Substitutions at the interface of a nanobody and a TPD1-like protein

The target is TPD1 protein homolog 1-like, from Pentapetalae, or possibly one domain of it.

Target sequence: MNRIGGECSKDDVAIYQGPTEPLPDGVPTYTVQILNVCASDCSISDIHVSCGWFSSARLVNPSVFRRIYYDDCLVNDGNALGPGDGISFQYANSFPYPLSVSAVSC

Starting nanobody: QVQLQESGGGLVQAGGSLRLSCVASGRTISDMLIVWFRQAPGKERKFVAAIYLEQITLAESVKGRFTISRDNAKNTVHLQMNSLKPEDTAVYYCHSWAFDRGEDYWGKGTQVTVSS

Numbering runs sequentially along each chain and follows no antibody scheme. All structures and outcomes here come from computer prediction, with no experimental measurement behind them.

The starting nanobody lies across the target's strands. Its CDR2 residues Y52, Q55 and T57 gather around target Y16, joined by L33 from CDR1. Nanobody V35 rests on target L35, while framework residues F37 and F47 meet target G84 and V37, respectively. In CDR3, W97 and F99 cover the target stretch from D85 to Q90. Each step makes substitutions in the parent, the best design so far, and is judged against it.

Step 1. The nanobody receives T57→L and F99→Y. T57 hydrogen-bonds to target Y16 and touches target V37, while F99 lies against target S88, F89 and Q90. The variant scores far below the parent and yields no reliable model of the complex. Leucine cannot make threonine's hydrogen bond, a plausible cost, but the hydroxyl added at 99 could also be responsible.

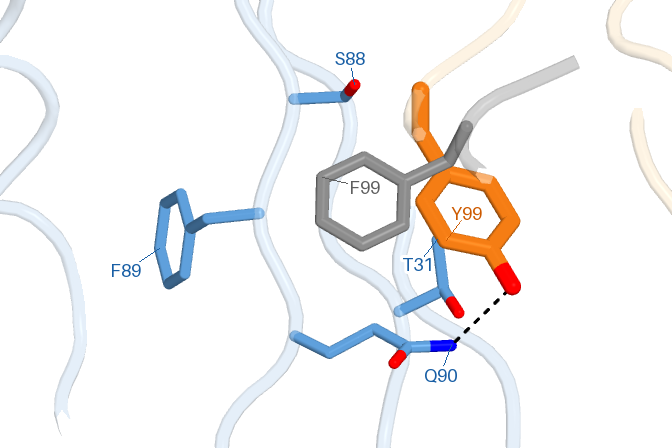
F99→Y near target T31, S88, F89 and Q90, with the old side chain gray, the new one orange and target residues blue. In every panel, a dashed line is a polar contact in that particular model; the text counts only contacts that most of the models share.

Step 2. L33→I is paired with Y52→L. Nanobody L33 contacts target Y16 and Q33, and Y52 spans target Y16 to G18. The pair comes out far behind in the prediction, with no dependable placement on the target. Both new residues are hydrophobic, so shape may matter here, although their effects cannot be separated.

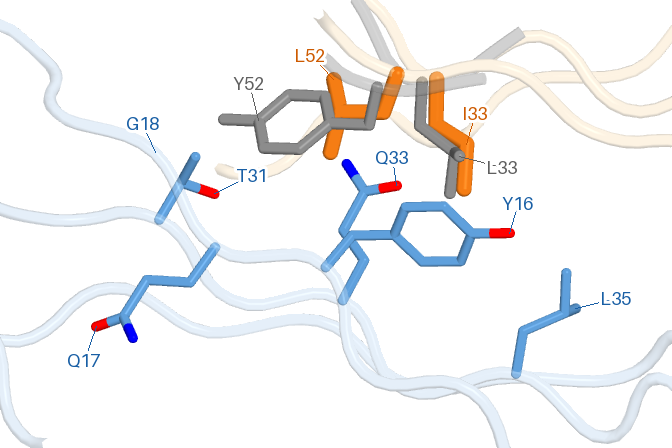
Y52→L and L33→I beside target Y16, Q17, G18 and Q33.

Step 3. Two CDR1 substitutions, L33→F and V35→G, alter the side chains facing target Y16, Q33 and L35. They are computed to be highly unfavorable, and the binding mode becomes uncertain. Phenylalanine may crowd its site, or glycine may leave a hollow over target L35 and loosen the nanobody's backbone.

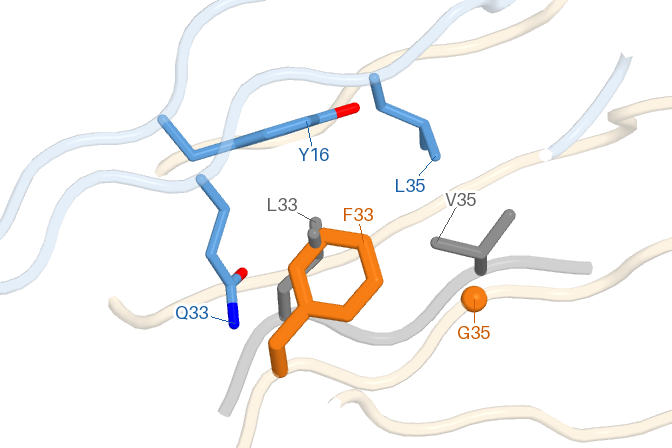
L33→F and V35→G opposite target Y16, Q33 and L35.

Step 4. Q55→Y replaces a glutamine that leans on target Y16 and hydrogen-bonds to the backbone of target Q17. The substitution is expected to reduce affinity. Tyrosine keeps the Y16 contact but loses the hydrogen bond, and nanobody F99 trades target F89 for T31. A flexible amide is probably better than a ring at reaching the target's backbone.

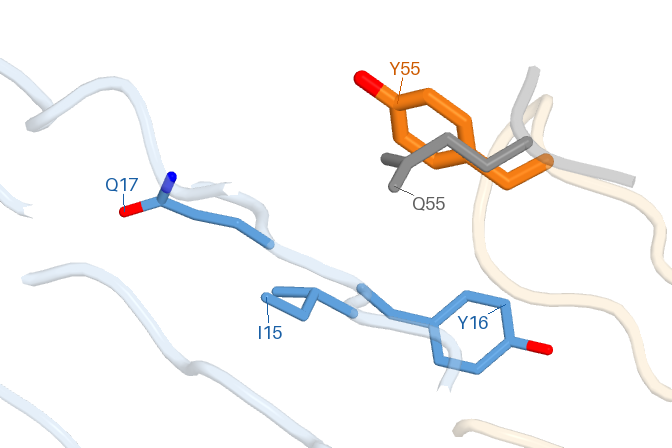
Q55→Y next to target I15, Y16 and Q17.

Step 5. T57→Y changes the threonine that contacts target V37 and hydrogen-bonds to target Y16. It is expected to hurt badly, and the model finds no convincing arrangement for the complex. Tyrosine retains a hydroxyl but carries it much farther from the backbone. Together with step 1, this suggests a site suited to a small polar residue.

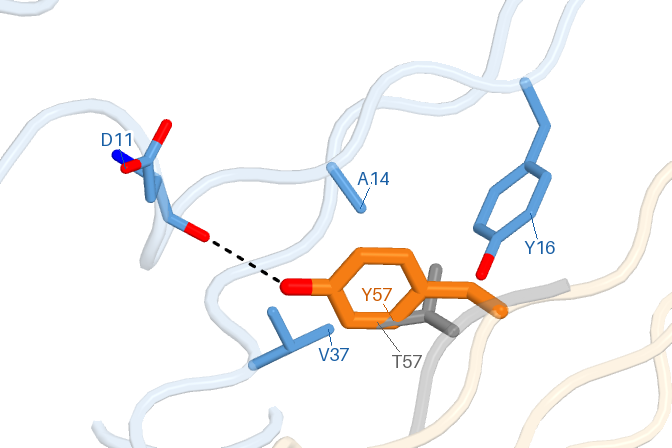
T57→Y among target D11, A14, Y16 and V37.

Step 6. Y52→I and F99→L exchange aromatic side chains for aliphatic ones, over target Y16 to G18 and S88 to Q90, respectively. The variant scores far below the parent, and its position on the target is unresolved. Flat rings may cover these strands better than branched chains do, though either substitution could account for the loss.

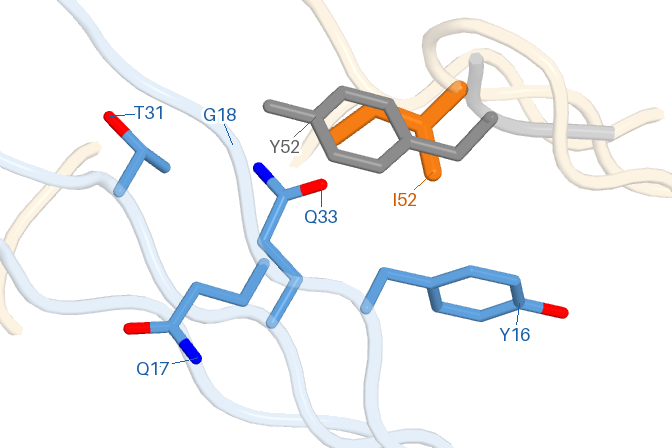
Y52→I facing target Y16, Q17, G18, T31 and Q33.

Step 7. V35→Y enlarges the nanobody residue resting on target L35. The variant comes out behind in the prediction. Tyrosine still touches L35, but CDR3 rearranges its contacts: W97 gains target Q33, and F99 gives up target F89 and Q90 for T31 and Q33. The added bulk probably disturbs the neighboring loop.

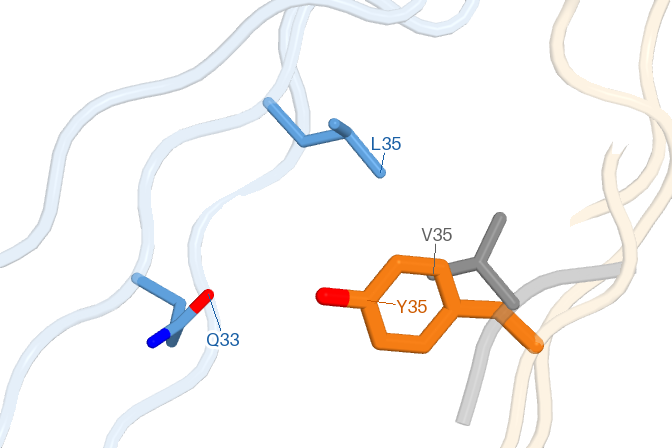
V35→Y beside target Q33 and L35.

Step 8. Y52→S and F99→I remove the rings lying on target Y16 to G18 and S88 to Q90. The combination is computed to be unfavorable. Serine reaches only target Y16, isoleucine touches target T31 and Q90, and framework K46 forms a salt bridge with target D41. Reduced strand coverage probably outweighs that gain. The contacts do not explain why the loss is milder than in step 6.

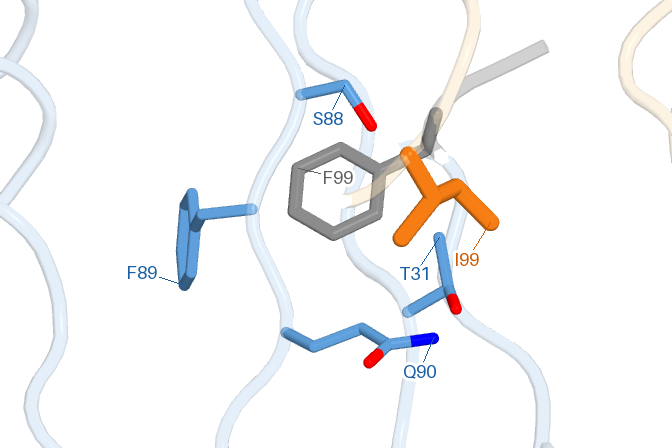
F99→I near target T31, S88, F89 and Q90.

Step 9. W97→F shrinks the CDR3 ring that contacts target L35, D85 and G86. The substitution is expected to enhance affinity, and the variant becomes the parent. F97 settles against a different patch, target T31 and Q33. Nanobody F99 leaves target F89, and the salt bridge from K46 to target D41 appears again. The smaller ring may let CDR3 seat more comfortably while still providing hydrophobic packing.

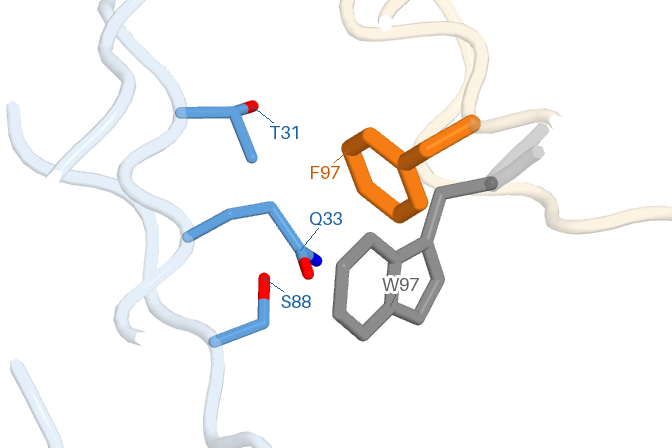
W97→F with target T31, Q33 and S88, the old binder laid onto the new pose.

Step 10. Y52→L is made alone. In this parent, the tyrosine lies on target Y16 and Q17 and hydrogen-bonds to the Q17 backbone. The variant scores far below the parent. Leucine retains only the Y16 contact, so this isolated substitution suggests that tyrosine's flat ring, its hydrogen bonding or both are important along this strand.

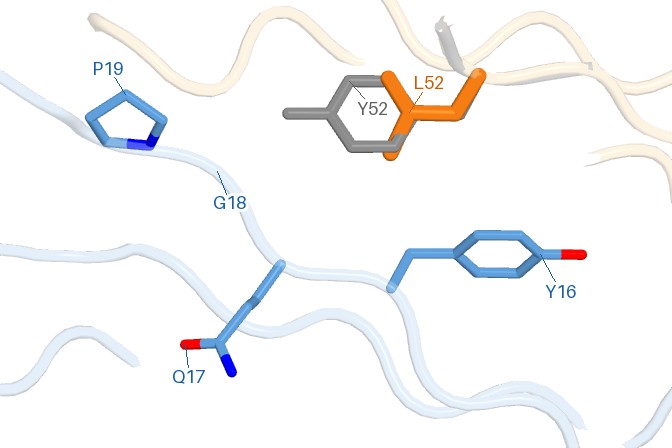
Y52→L alongside target Y16, Q17, G18 and P19.

Step 11. L58→Y accompanies G102→M. Nanobody L58 has no persistent contact with the target, and G102 only grazes target Q90. The pair is expected to hurt. Neither new side chain engages the target consistently, so the contacts offer little explanation.

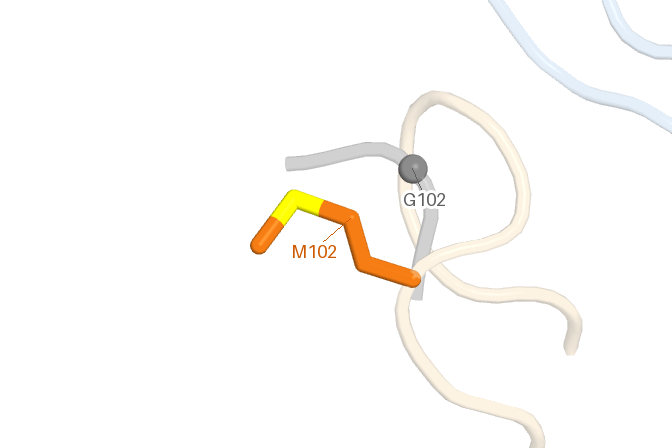
G102→M, with the old binder laid onto the new pose and no target residue close enough to draw.

Step 12. The substitutions are L33→S and F99→L. Nanobody L33 touches target Y16 and Q33. F99 now lies against target Y16 to G18, T31 and Q33, with its backbone hydrogen-bonded to target T20. The variant falls far behind in the prediction and has no trustworthy pose. Both side chains shrink, which may strip too much packing from around target Y16 and Q33.

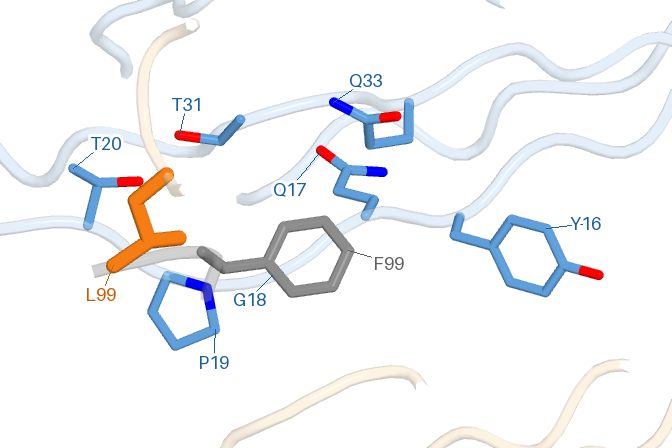
F99→L near target Y16 to T20, T31 and Q33, the variant laid onto the earlier design's pose.

Step 13. A98→N is combined with G102→M. Nanobody A98 makes no lasting target contact, and G102 just brushes target Q90. The pair is computed to be favorable and is carried forward. M102 lies across target T31, S88, F89 and Q90. Nearby, F97 gains target S88, the F99 backbone hydrogen-bonds to target Q90, and D100 meets target T20. N98 stays off the target but may shape the loop so that methionine can reach it. Since G102→M found no such contacts in step 11, its value seems to depend on context.

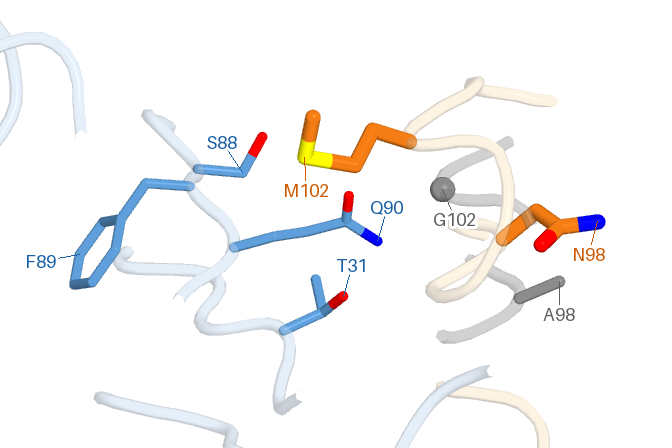
G102→M and A98→N by target T31, S88, F89 and Q90.

Step 14. Y52→F and D100→E are both conservative substitutions. Y52 contacts target Y16 and Q17. D100 touches target T20 and hydrogen-bonds to the backbone of target E21, close to that residue's like charge, while its own backbone bonds to target Q90. The pair is expected to reduce affinity sharply. F52 covers target Y16 to G18, but E100 is left with a hydrogen bond to T20. Nanobody Q55 shifts its hydrogen bond from the backbone of target I15 to that of Q17, and F97 loses target T31 and Q33, although F99 gains S88. Either the missing hydroxyl or the longer acid could be unsettling the interface.

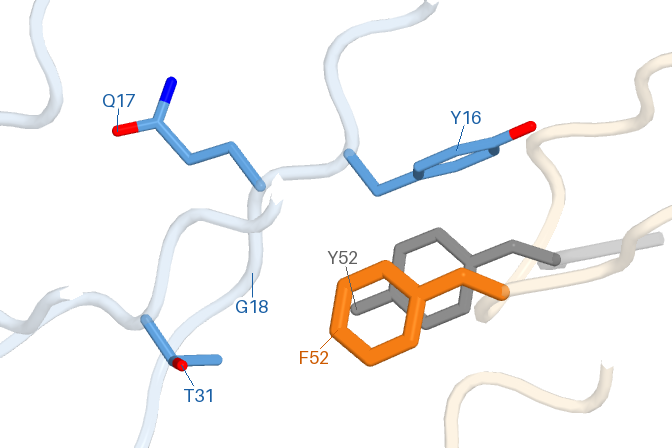
Y52→F against target Y16, Q17, G18 and T31.

Step 15. L33→G removes the side chain that meets target Y16 and Q33. The variant scores far below the parent, and no credible complex emerges. Glycine probably leaves a gap and makes CDR1 more flexible. Variants with isoleucine, phenylalanine or serine here also fared badly, which is consistent with a need for leucine's shape, though each carried a second substitution.

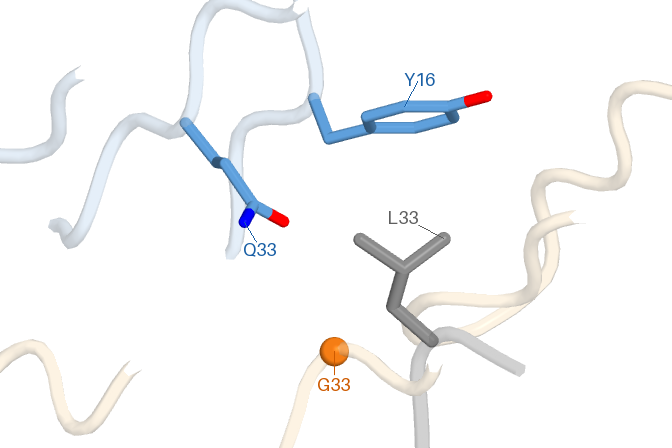
L33→G opposite target Y16 and Q33.

Step 16. I34→M and R101→T change two nanobody residues that have no regular contact with the target. The variant comes out ahead in the prediction and is kept. Neither new residue contacts the target steadily, but D100 exchanges its packing on target T20 and its bond to the E21 backbone for a hydrogen bond to T20. The benefit is presumably indirect and cannot be assigned to either substitution.

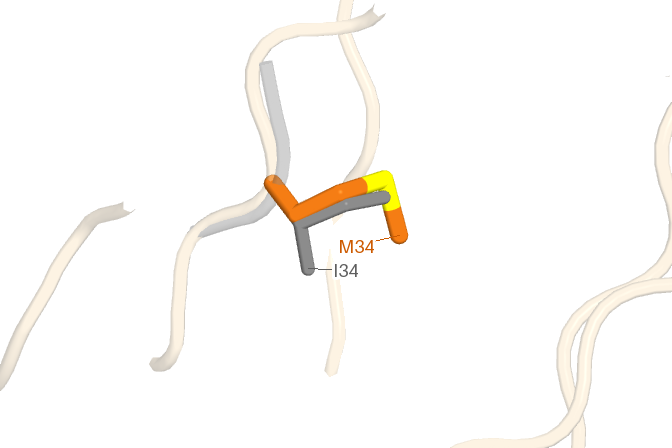
I34→M, with no target residue near enough to draw.

This last variant is the best design overall. It carries I34→M, W97→F, A98→N, R101→T and G102→M, scores far above the starting nanobody, and has a confidently predicted interface.

Final nanobody: QVQLQESGGGLVQAGGSLRLSCVASGRTISDMLMVWFRQAPGKERKFVAAIYLEQITLAESVKGRFTISRDNAKNTVHLQMNSLKPEDTAVYYCHSFNFDTMEDYWGKGTQVTVSS

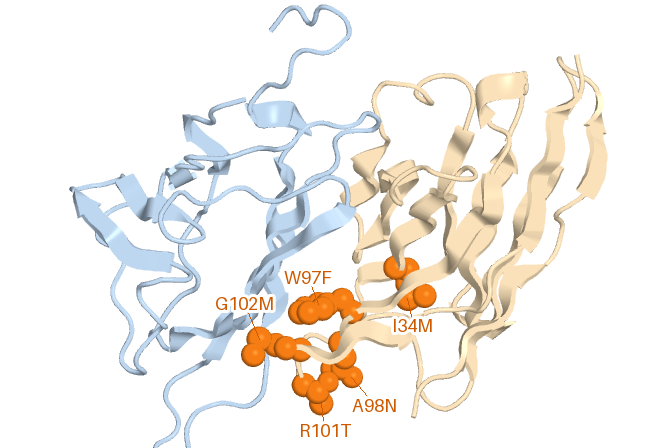
The final complex, with the target pale blue, the nanobody pale orange and the side chains that differ from the start shown as orange spheres.

The predictions favor a binder that closely surrounds target Y16. In this nanobody, that means leucine at 33, tyrosine at 52 lying along the strand, glutamine at 55 hydrogen-bonding to the target's backbone, and a small threonine at 57 bonding to Y16 itself.

Over target T31, Q33 and S88 to Q90, they favor hydrophobic side chains of moderate size: phenylalanine rather than tryptophan at 97, and methionine at 102 in the company of N98. F99 bridges this patch and the Y16 strand, and D100 hydrogen-bonds to target T20, though neither was substituted alone. The framework completes the modelled interface, with F37 on target G84, F47 on target L35 and V37, and K46 paired with target D41.

The substitutions to avoid, by these predictions, are those that thin the packing at nanobody positions 33 and 52 or put a bulky tyrosine at 35, 55 or 57.